# Designing a nanobody against ribosomal protein bS16

A surface that mixes greasy side chains with charges and exposed backbone poses a chemical problem: a binder must cover the nonpolar parts without stripping water from polar groups that it cannot pair. Our target, small ribosomal subunit protein bS16 from an unclassified deltaproteobacterium, presents such a surface across a strand, helices and loops. All structures and binding outcomes here are computed, and none has been tested by experiment.

Target sequence: MATCIRLARCGMRNQPHFRVVVADSRRPVSGKFIEVIGSYNPRSADKKLSINKERFDHWKKNGACLSRTISELITNS

Starting nanobody: DVQLQESGGGLVQAGGSLRLSCAASGSTNNILHRGWWRQAPGKEREFVARINIIDKARLADSVKGRFTISIDSAENTLALQMNRLKPEDTAVYYCFAKDTRTYWGQGTQVTVSS

Structure prediction before any mutation:
């Protein structure tokens, strides 16, 4: 099974909030995900990106890929 | 709370090597960045190196090519390998870890004799 760590848009209109999710490597528009492991709020003043490190490490150890966006957010945070 | 403890400092001759370690304990689950700063007597604290949870490192220009930063996730330990040390590297080295707050260790002395 191929998995990927990526952003998923959080459903309320007019507010650009995101979850950090683990999902199947397929690219569904509003696809199902396996686990939520964090959040990204671009409007936050102090901490925009939150990632549960234990869950992140778990999925990485099990072969999950990272989306380019997630990699860039971690690098620039 | 996060607690950080440095080790591995000491006295070494110019051209030598040291390996610093920083053990982390406590609530480390949200730490995205870890690294090192140093402070020489009479000088301001200076950035040395940092690494993030995807193992992307940044080093100060003054130490590039000589120092290497790494993290052992299994043991929750940050390391700084310091090669080709110079007297100018003499300082107290502080490890740090960052989530919303920045956490600091107590520091470990590195002294490089000529």
């Amino acid at each position: 099974m191929a998995t990927c760590i990526r952003l998923a848009r959080c459903g309320m209109r007019n507010q650009p909030h995101f979850r950090v999710v683990v999902a199947d490597s397929r690219r569904p528009v509003s696809g199902k995900f396996i686990e939520v492991i964090g959040s990204y709020n671009p409007r936050s003043a102090d901490k925009k990106l939150s990632i549960n490190k234990e869950r992140f490490d778990h999925w990485k150890k099990n072969g999950a890929c990272l989306s380019r966006t997630i990699s860039e957010l971690i690098t620039n945070s | 709370d996060v607690q950080l403890q440095e080790s591995g400092g000491g006295l070494v001759q110019a051209g030598g090597s040291l390996r610093l370690s920083c053990a982390a304990s406590g609530s480390t689950n949200n730490i995205l960045h870890r690294g090192w700063w140093r402070q020489a007597p009479g000088k301001e604290r200076e950035f040395v190196a940092r690494i993030n949870i995807i193992d992307k490192a940044r080093l100060a220009d003054s130490v590039k090519g000589r120092f290497t930063i790494s993290i052992d996730s299994a043991e929750n330990t940050l390391a700084l390998q310091m090669n080709r040390l110079k007297p100018e590297d003499t300082a107290v080295y502080y490890c740090f870890a960052k989530d919303t707050r920045t956490y600091w260790g107590q520091g470990t002395q590195v002294t490089v004799s000529s």

Numbering is sequential along each chain and follows no antibody scheme. Mutations are always in the binder, and each mutant is built from and compared with the current lead, the best design so far.

At the start, the binder's CDR1 loop supplies hydrogen bonds through Asn29 and His33, while its Leu32 rests against target Leu49. In CDR2, binder Asn52, Ile53 and Ile54 meet a largely nonpolar face that includes target Ile51, Phe56, Leu66 and Ile74.

## The polar contacts of CDR1 and CDR2

By the model's reckoning, the His33Asn mutant binds about as well as the current lead, which stays. In CDR1, histidine lies against target Ser77 and hydrogen-bonds to it and to the backbone of target Ile74 and Ser77. The smaller asparagine keeps only the bond to the Ser77 backbone, and binder Asn29 and Ile54 lose some packing. The histidine's extra contacts apparently add little net benefit.

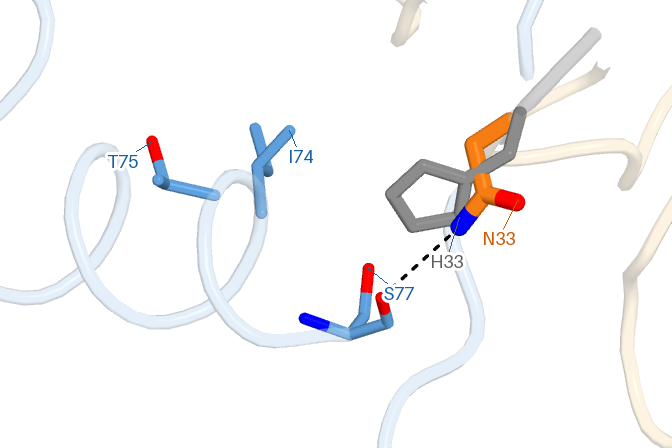
His33Asn near target Ile74, Thr75 and Ser77, with the old side chain gray, the new one orange and the target's residues blue. The close-ups each come from a single predicted structure, whose polar contacts are dashed; only those that persist from model to model count as bonds in the text.

If we introduce Thr28Glu in CDR1, predicted binding holds steady, and the lead is unchanged. Threonine only grazes target Lys53, and glutamate does the same without forming a salt bridge. Binder Asn29 loses hydrogen bonds and binder Ile53 slips off Lys53, at no evident cost. Placing opposite charges near each other does not guarantee that they pair.

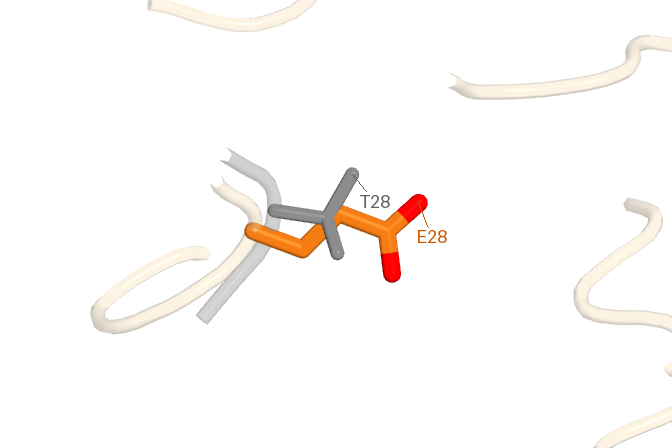
Thr28Glu, with no target residue near enough to be drawn.

With Lys56Arg in CDR2, predicted binding comes out far weaker than for the current lead. Lysine makes only glancing contact with target Thr75, yet with arginine the model cannot place the binder reliably. The charge is conserved, so the bulkier guanidinium group may be at fault, though the contacts do not establish this.

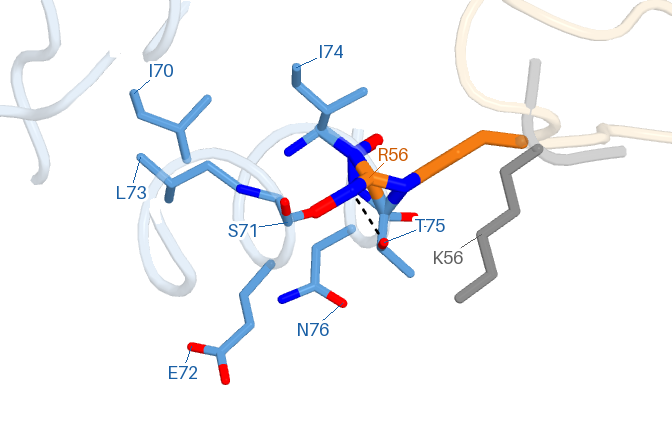
Lys56Arg beside the target stretch from Ile70 to Asn76.

Asn29Ser, applied to CDR1, yields a looser binder in the prediction. Asparagine packs against target Asn52 and Glu54 and hydrogen-bonds to Asn52 and the backbone of Lys53 and Glu54. Serine retains only the bond between its own backbone and that of Lys53. An amide can donate and accept at once, and a short hydroxyl probably cannot reach the same partners.

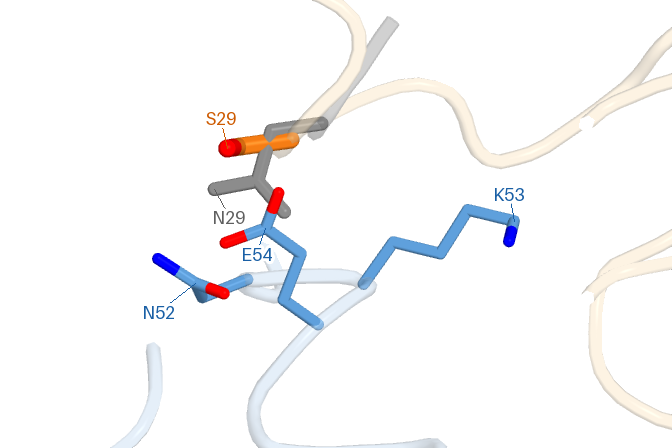
Asn29Ser with target Asn52, Lys53 and Glu54.

## CDR3 and the margins of the site

With Thr100Gly in place, the binder is predicted to outperform the current lead and replaces it. This CDR3 position just brushes target Asp46 and Lys47 before and after. Elsewhere, binder Leu32 gains contact with target Ile51, while binder His33 loses a hydrogen bond to target Ser77. Removing a branched side chain may let the loops settle better against the strand.

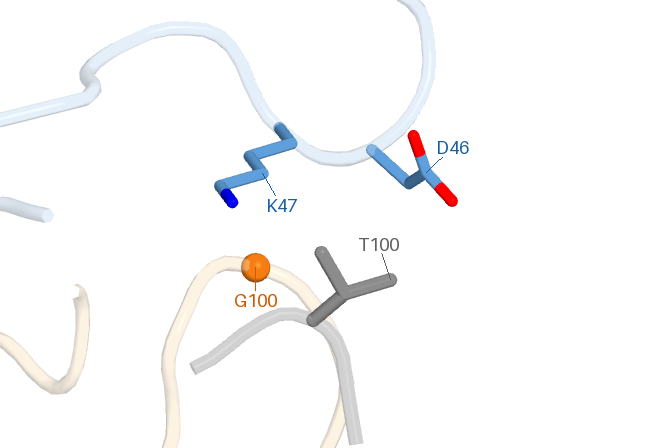
Thr100Gly with target Asp46 and Lys47.

The model rates Arg34Gly + Arg50Lys a weaker binder than the current lead. Binder Arg34 in CDR1 has no persistent target contact, nor does its replacement. In CDR2, Arg50 skims target Thr75 and Ser77, a contact that lysine loses. CDR1 also rearranges: Asn29 gives up its bonds to target Asn52 and Lys53 and pairs with the backbone of target Ile51, while the backbones of binder Thr28 and Ile31 bond to Lys53. We cannot tell which mutation is responsible.

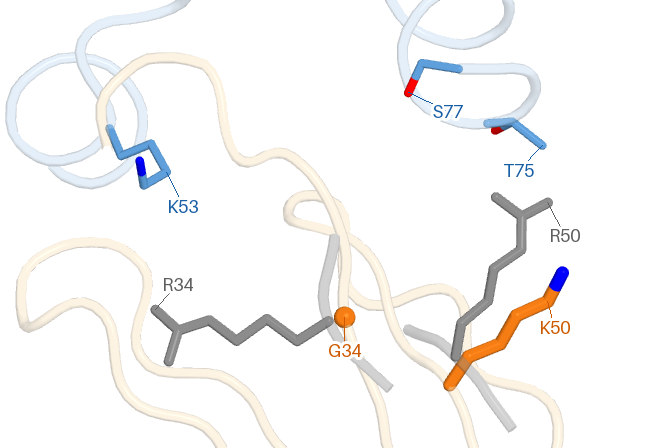
Arg34Gly + Arg50Lys with target Lys53, Thr75 and Ser77.

## CDR1 along the target strand

If we introduce Leu32Gly, we see much looser predicted binding. This CDR1 leucine covers target Leu49 and Ile51, and without it no dependable model of the complex emerges. Glycine plausibly leaves those nonpolar side chains uncovered and makes the loop floppier.

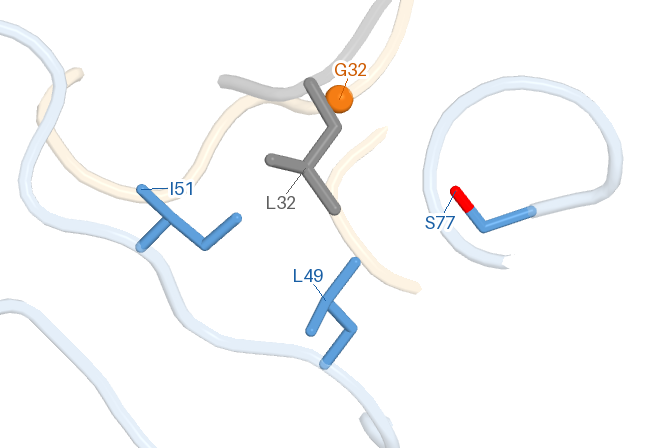
Leu32Gly with target Leu49, Ile51 and Ser77.

With Leu32Pro + Gly100Pro, computed binding comes out far below the current lead's, and the binder's position is uncertain. The mutant replaces both the CDR1 leucine lying on target Leu49 and Ile51 and the CDR3 glycine near target Asp46 and Lys47. Proline restricts the backbone and lacks leucine's reach. Losing Leu32 could suffice, as the previous mutant suggests, so we cannot judge proline at 100 separately.

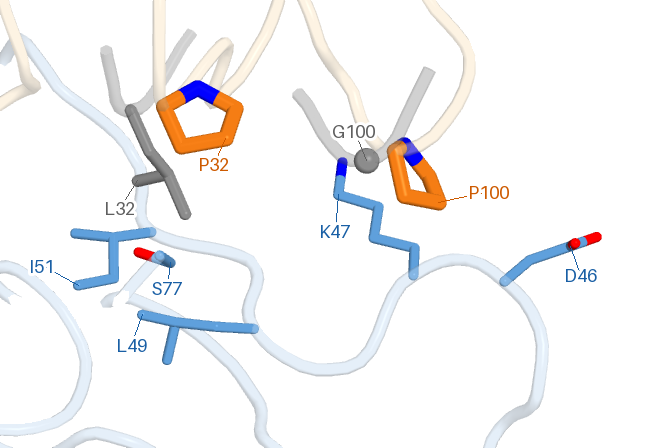
Leu32Pro + Gly100Pro with target Asp46, Lys47, Leu49, Ile51 and Ser77.

Asn30Tyr, applied to CDR1, yields a tighter predicted binder, which becomes the current lead. Asparagine hydrogen-bonds to target Ser50, whereas tyrosine lies across target Ile51 and Asn52, and binder Leu32 withdraws from Ile51. A broad ring covering the strand seems to be worth more than the exposed hydrogen bond it replaces.

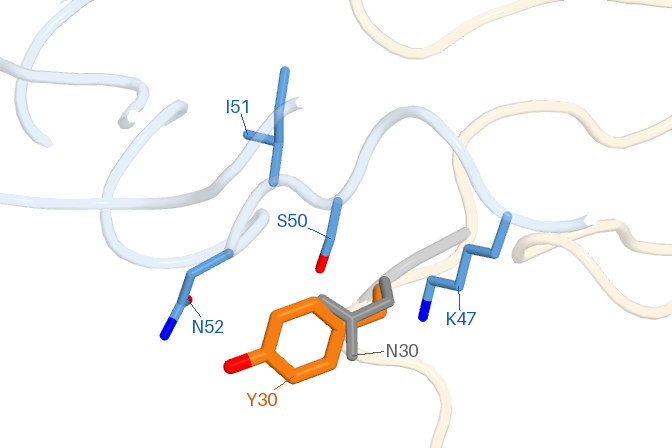
Asn30Tyr with target Lys47, Ser50, Ile51 and Asn52.

With Ile31Met in place, the binder underperforms the current lead in the model. This CDR1 isoleucine lightly touches target Lys53, while methionine makes no lasting contact, although binder Asn29 gains packing against target Asn52. So small a change in contacts explains little, and isoleucine may instead help to shape the loop.

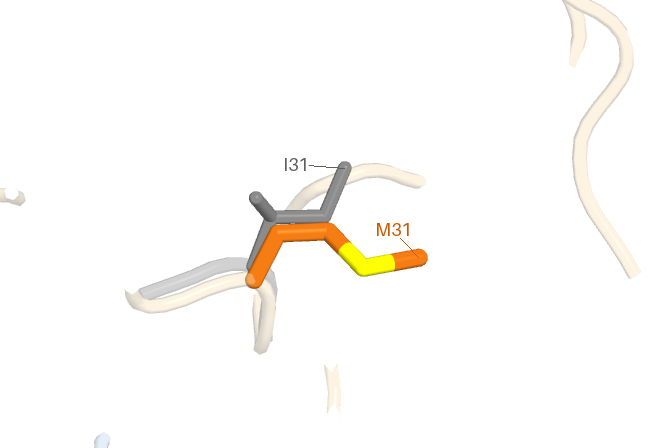
Ile31Met, with no target residue close enough to appear.

## The target's C-terminal end and the neighbouring strand

By the model's reckoning, His33Asn + Arg58Glu is a stronger binder, and both mutations enter the current lead. In CDR1, histidine's packing and hydrogen bonding with target Ser77 reduce to asparagine's bond to the Ser77 backbone. In CDR2, arginine grazes target Thr75, while glutamate has no regular partner. Less positive charge could suit a lysine-rich site. However, His33Asn was neutral only in an earlier background and Arg58Glu is not tested alone, so the gain belongs to the pair.

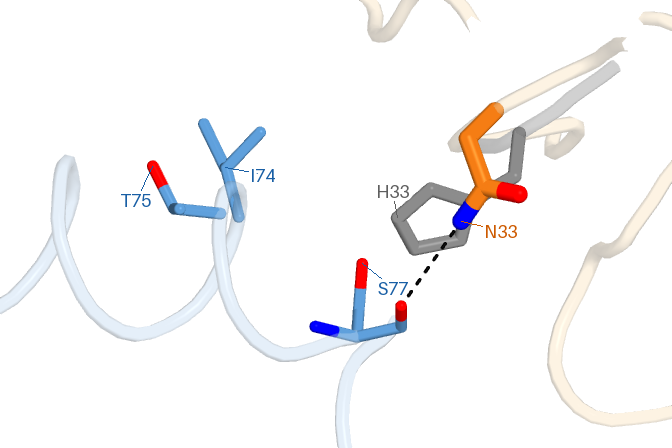
The His33Asn mutation of this pair, with target Ile74, Thr75 and Ser77.

If we introduce the CDR1 reversion Tyr30Asn, predicted binding loosens. Tyrosine's packing against target Ile51 and Asn52 gives way to faint contacts with these residues and with target Lys47 and Ser50. Binder Asn33 gains a hydrogen bond to target Ser77, which evidently does not compensate. This supports the value of covering the strand.

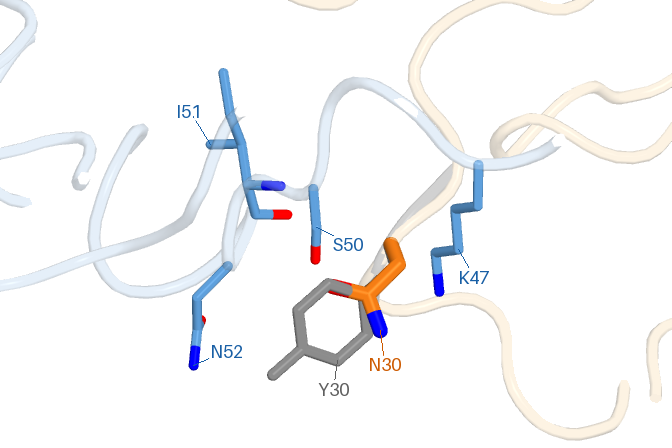
Tyr30Asn with target Lys47, Ser50, Ile51 and Asn52.

With Ile31Thr in CDR1, binding is computed to be weaker than for the current lead. Both side chains merely brush target Lys53, so the contacts offer no explanation. Threonine keeps the branching and methionine keeps the nonpolar character, and since neither suffices, the loop may need both properties together.

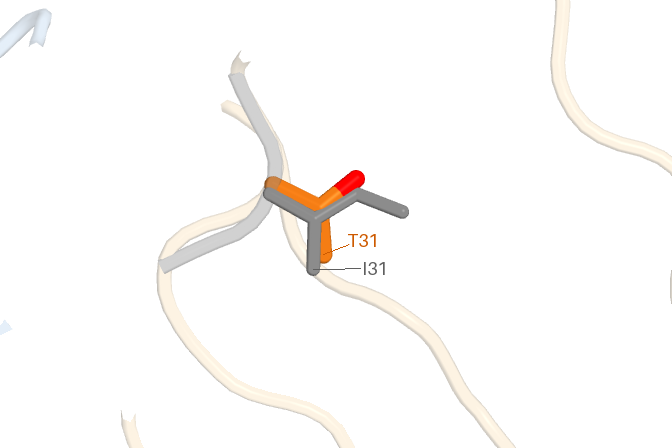
Ile31Thr, with no target residue within drawing range.

## The nonpolar face and the loops around it

Ile53Glu, applied to CDR2, yields a far looser predicted binder with no trustworthy bound arrangement. Isoleucine nestles among target Ile51, Lys53, Phe56 and Ile74, and its backbone hydrogen-bonds to target Lys60. Despite the nearby lysines, glutamate probably pays heavily for shedding water in such nonpolar surroundings.

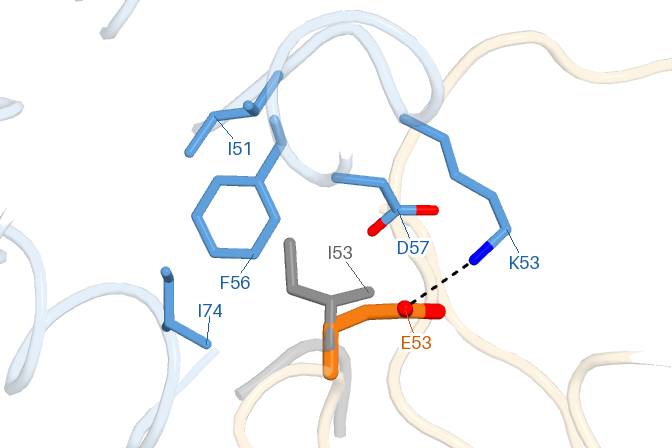
Ile53Glu with target Ile51, Lys53, Phe56, Asp57 and Ile74.

With Tyr30Leu in CDR1, the binder is expected to underperform the current lead. Where tyrosine rests on target Ile51 and Asn52, leucine only skirts them, along with target Lys47 and Ser50. Being hydrophobic appears insufficient here, perhaps because leucine is too short.

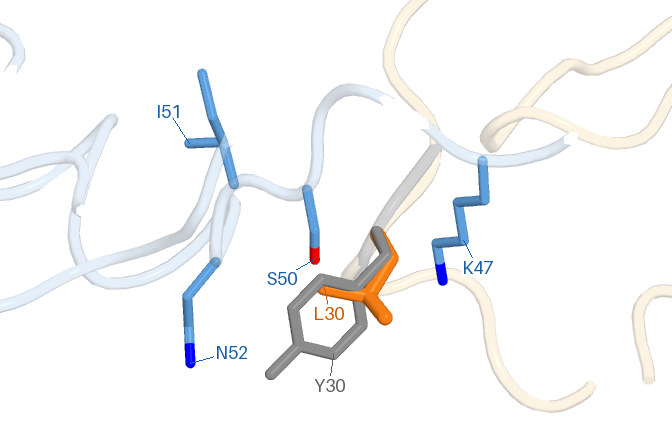
Tyr30Leu with target Lys47, Ser50, Ile51 and Asn52.

The model judges Arg101Lys a far weaker binder than the current lead. This CDR3 arginine makes slight contact with target Asp46, which lysine loses. Binder Tyr30 gains packing against target Ser50 and a backbone hydrogen bond to target Lys47, and binder Asp99 forms a salt bridge with Lys47. Meanwhile, binder Asn29 loses its bonds to target Asn52 and the Glu54 backbone. The glutamate mutant at 28 tolerated those same losses, so the contacts do not account for so large a drop.

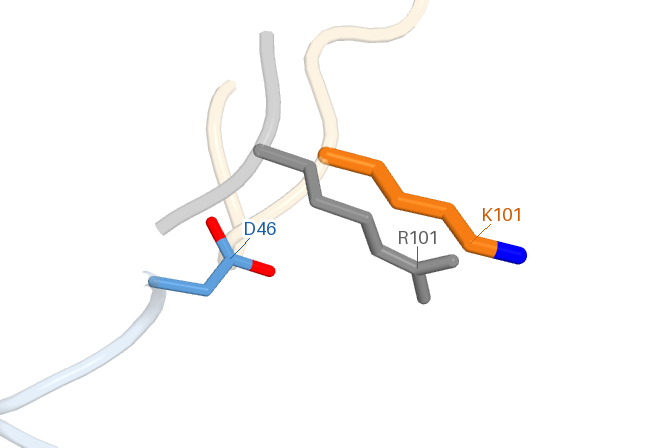
Arg101Lys with target Asp46.

If we introduce Tyr30Phe in CDR1, predicted binding stays level, and the lead keeps tyrosine. Phenylalanine covers target Ile51 and Asn52 just as tyrosine does, suggesting that the hydroxyl is dispensable.

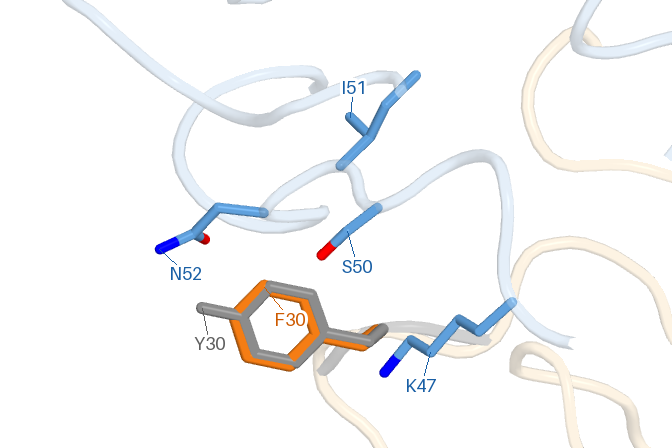
Tyr30Phe with target Lys47, Ser50, Ile51 and Asn52.

With Tyr30Arg, predicted binding comes out about equal to that of the current lead, which again stays. Arginine preserves the packing against target Ile51 and Asn52 and adds a hydrogen bond to target Ser50. Binder Asn29 also gains contact with target Glu54, and binder Asp99 pairs with target Lys47, without net benefit. Tyrosine, phenylalanine and arginine all offer length and a flat group, so reach and shape seem to matter more than aromaticity.

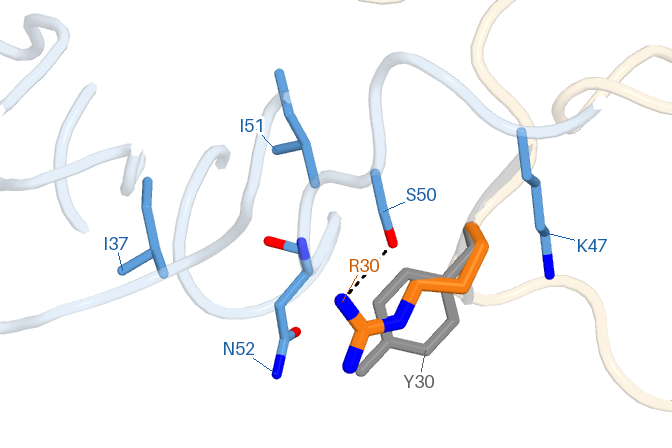
Tyr30Arg with target Ile37, Lys47, Ser50, Ile51 and Asn52.

## The whole interface

The best design overall carries Asn30Tyr + His33Asn + Arg58Glu + Thr100Gly. It is predicted to bind far better than the starting nanobody, and its interface is modelled with confidence.

Final nanobody: DVQLQESGGGLVQAGGSLRLSCAASGSTNYILNRGWWRQAPGKEREFVARINIIDKAELADSVKGRFTISIDSAENTLALQMNRLKPEDTAVYYCFAKDGRTYWGQGTQVTVSS

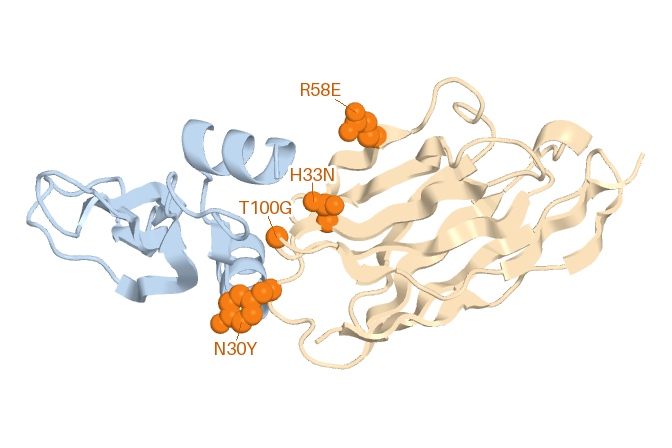
The final complex, with the target pale blue, the binder pale orange and the side chains that differ from the start shown as orange spheres.

The predictions favor a nonpolar centre, with binder Ile53 and Ile54 together covering target Ile51, Phe56, Leu66 and Ile74, and binder Leu32 on target Leu49. Along the strand, they favor a long side chain with a flat group at binder position 30, whether tyrosine, phenylalanine or arginine, lying over target Ile51 and Asn52.

Around this centre, they favor the amide of binder Asn29 for bonding to target Asn52 and the adjacent backbone. Binder Asn33 bonds to the backbone of target Ser77, and binder Asp55 forms a salt bridge with target Lys60, although position 55 is never varied. Glycine is preferred to threonine at binder position 100, and Glu58 is favored in combination with Asn33.

The predictions argue against a carboxylate at binder position 53, removal of Leu32, serine at 29, and asparagine or leucine at 30. They also favor keeping binder Ile31, Lys56 and Arg101, where even conservative substitutions weaken modelled binding although these residues hardly meet the target.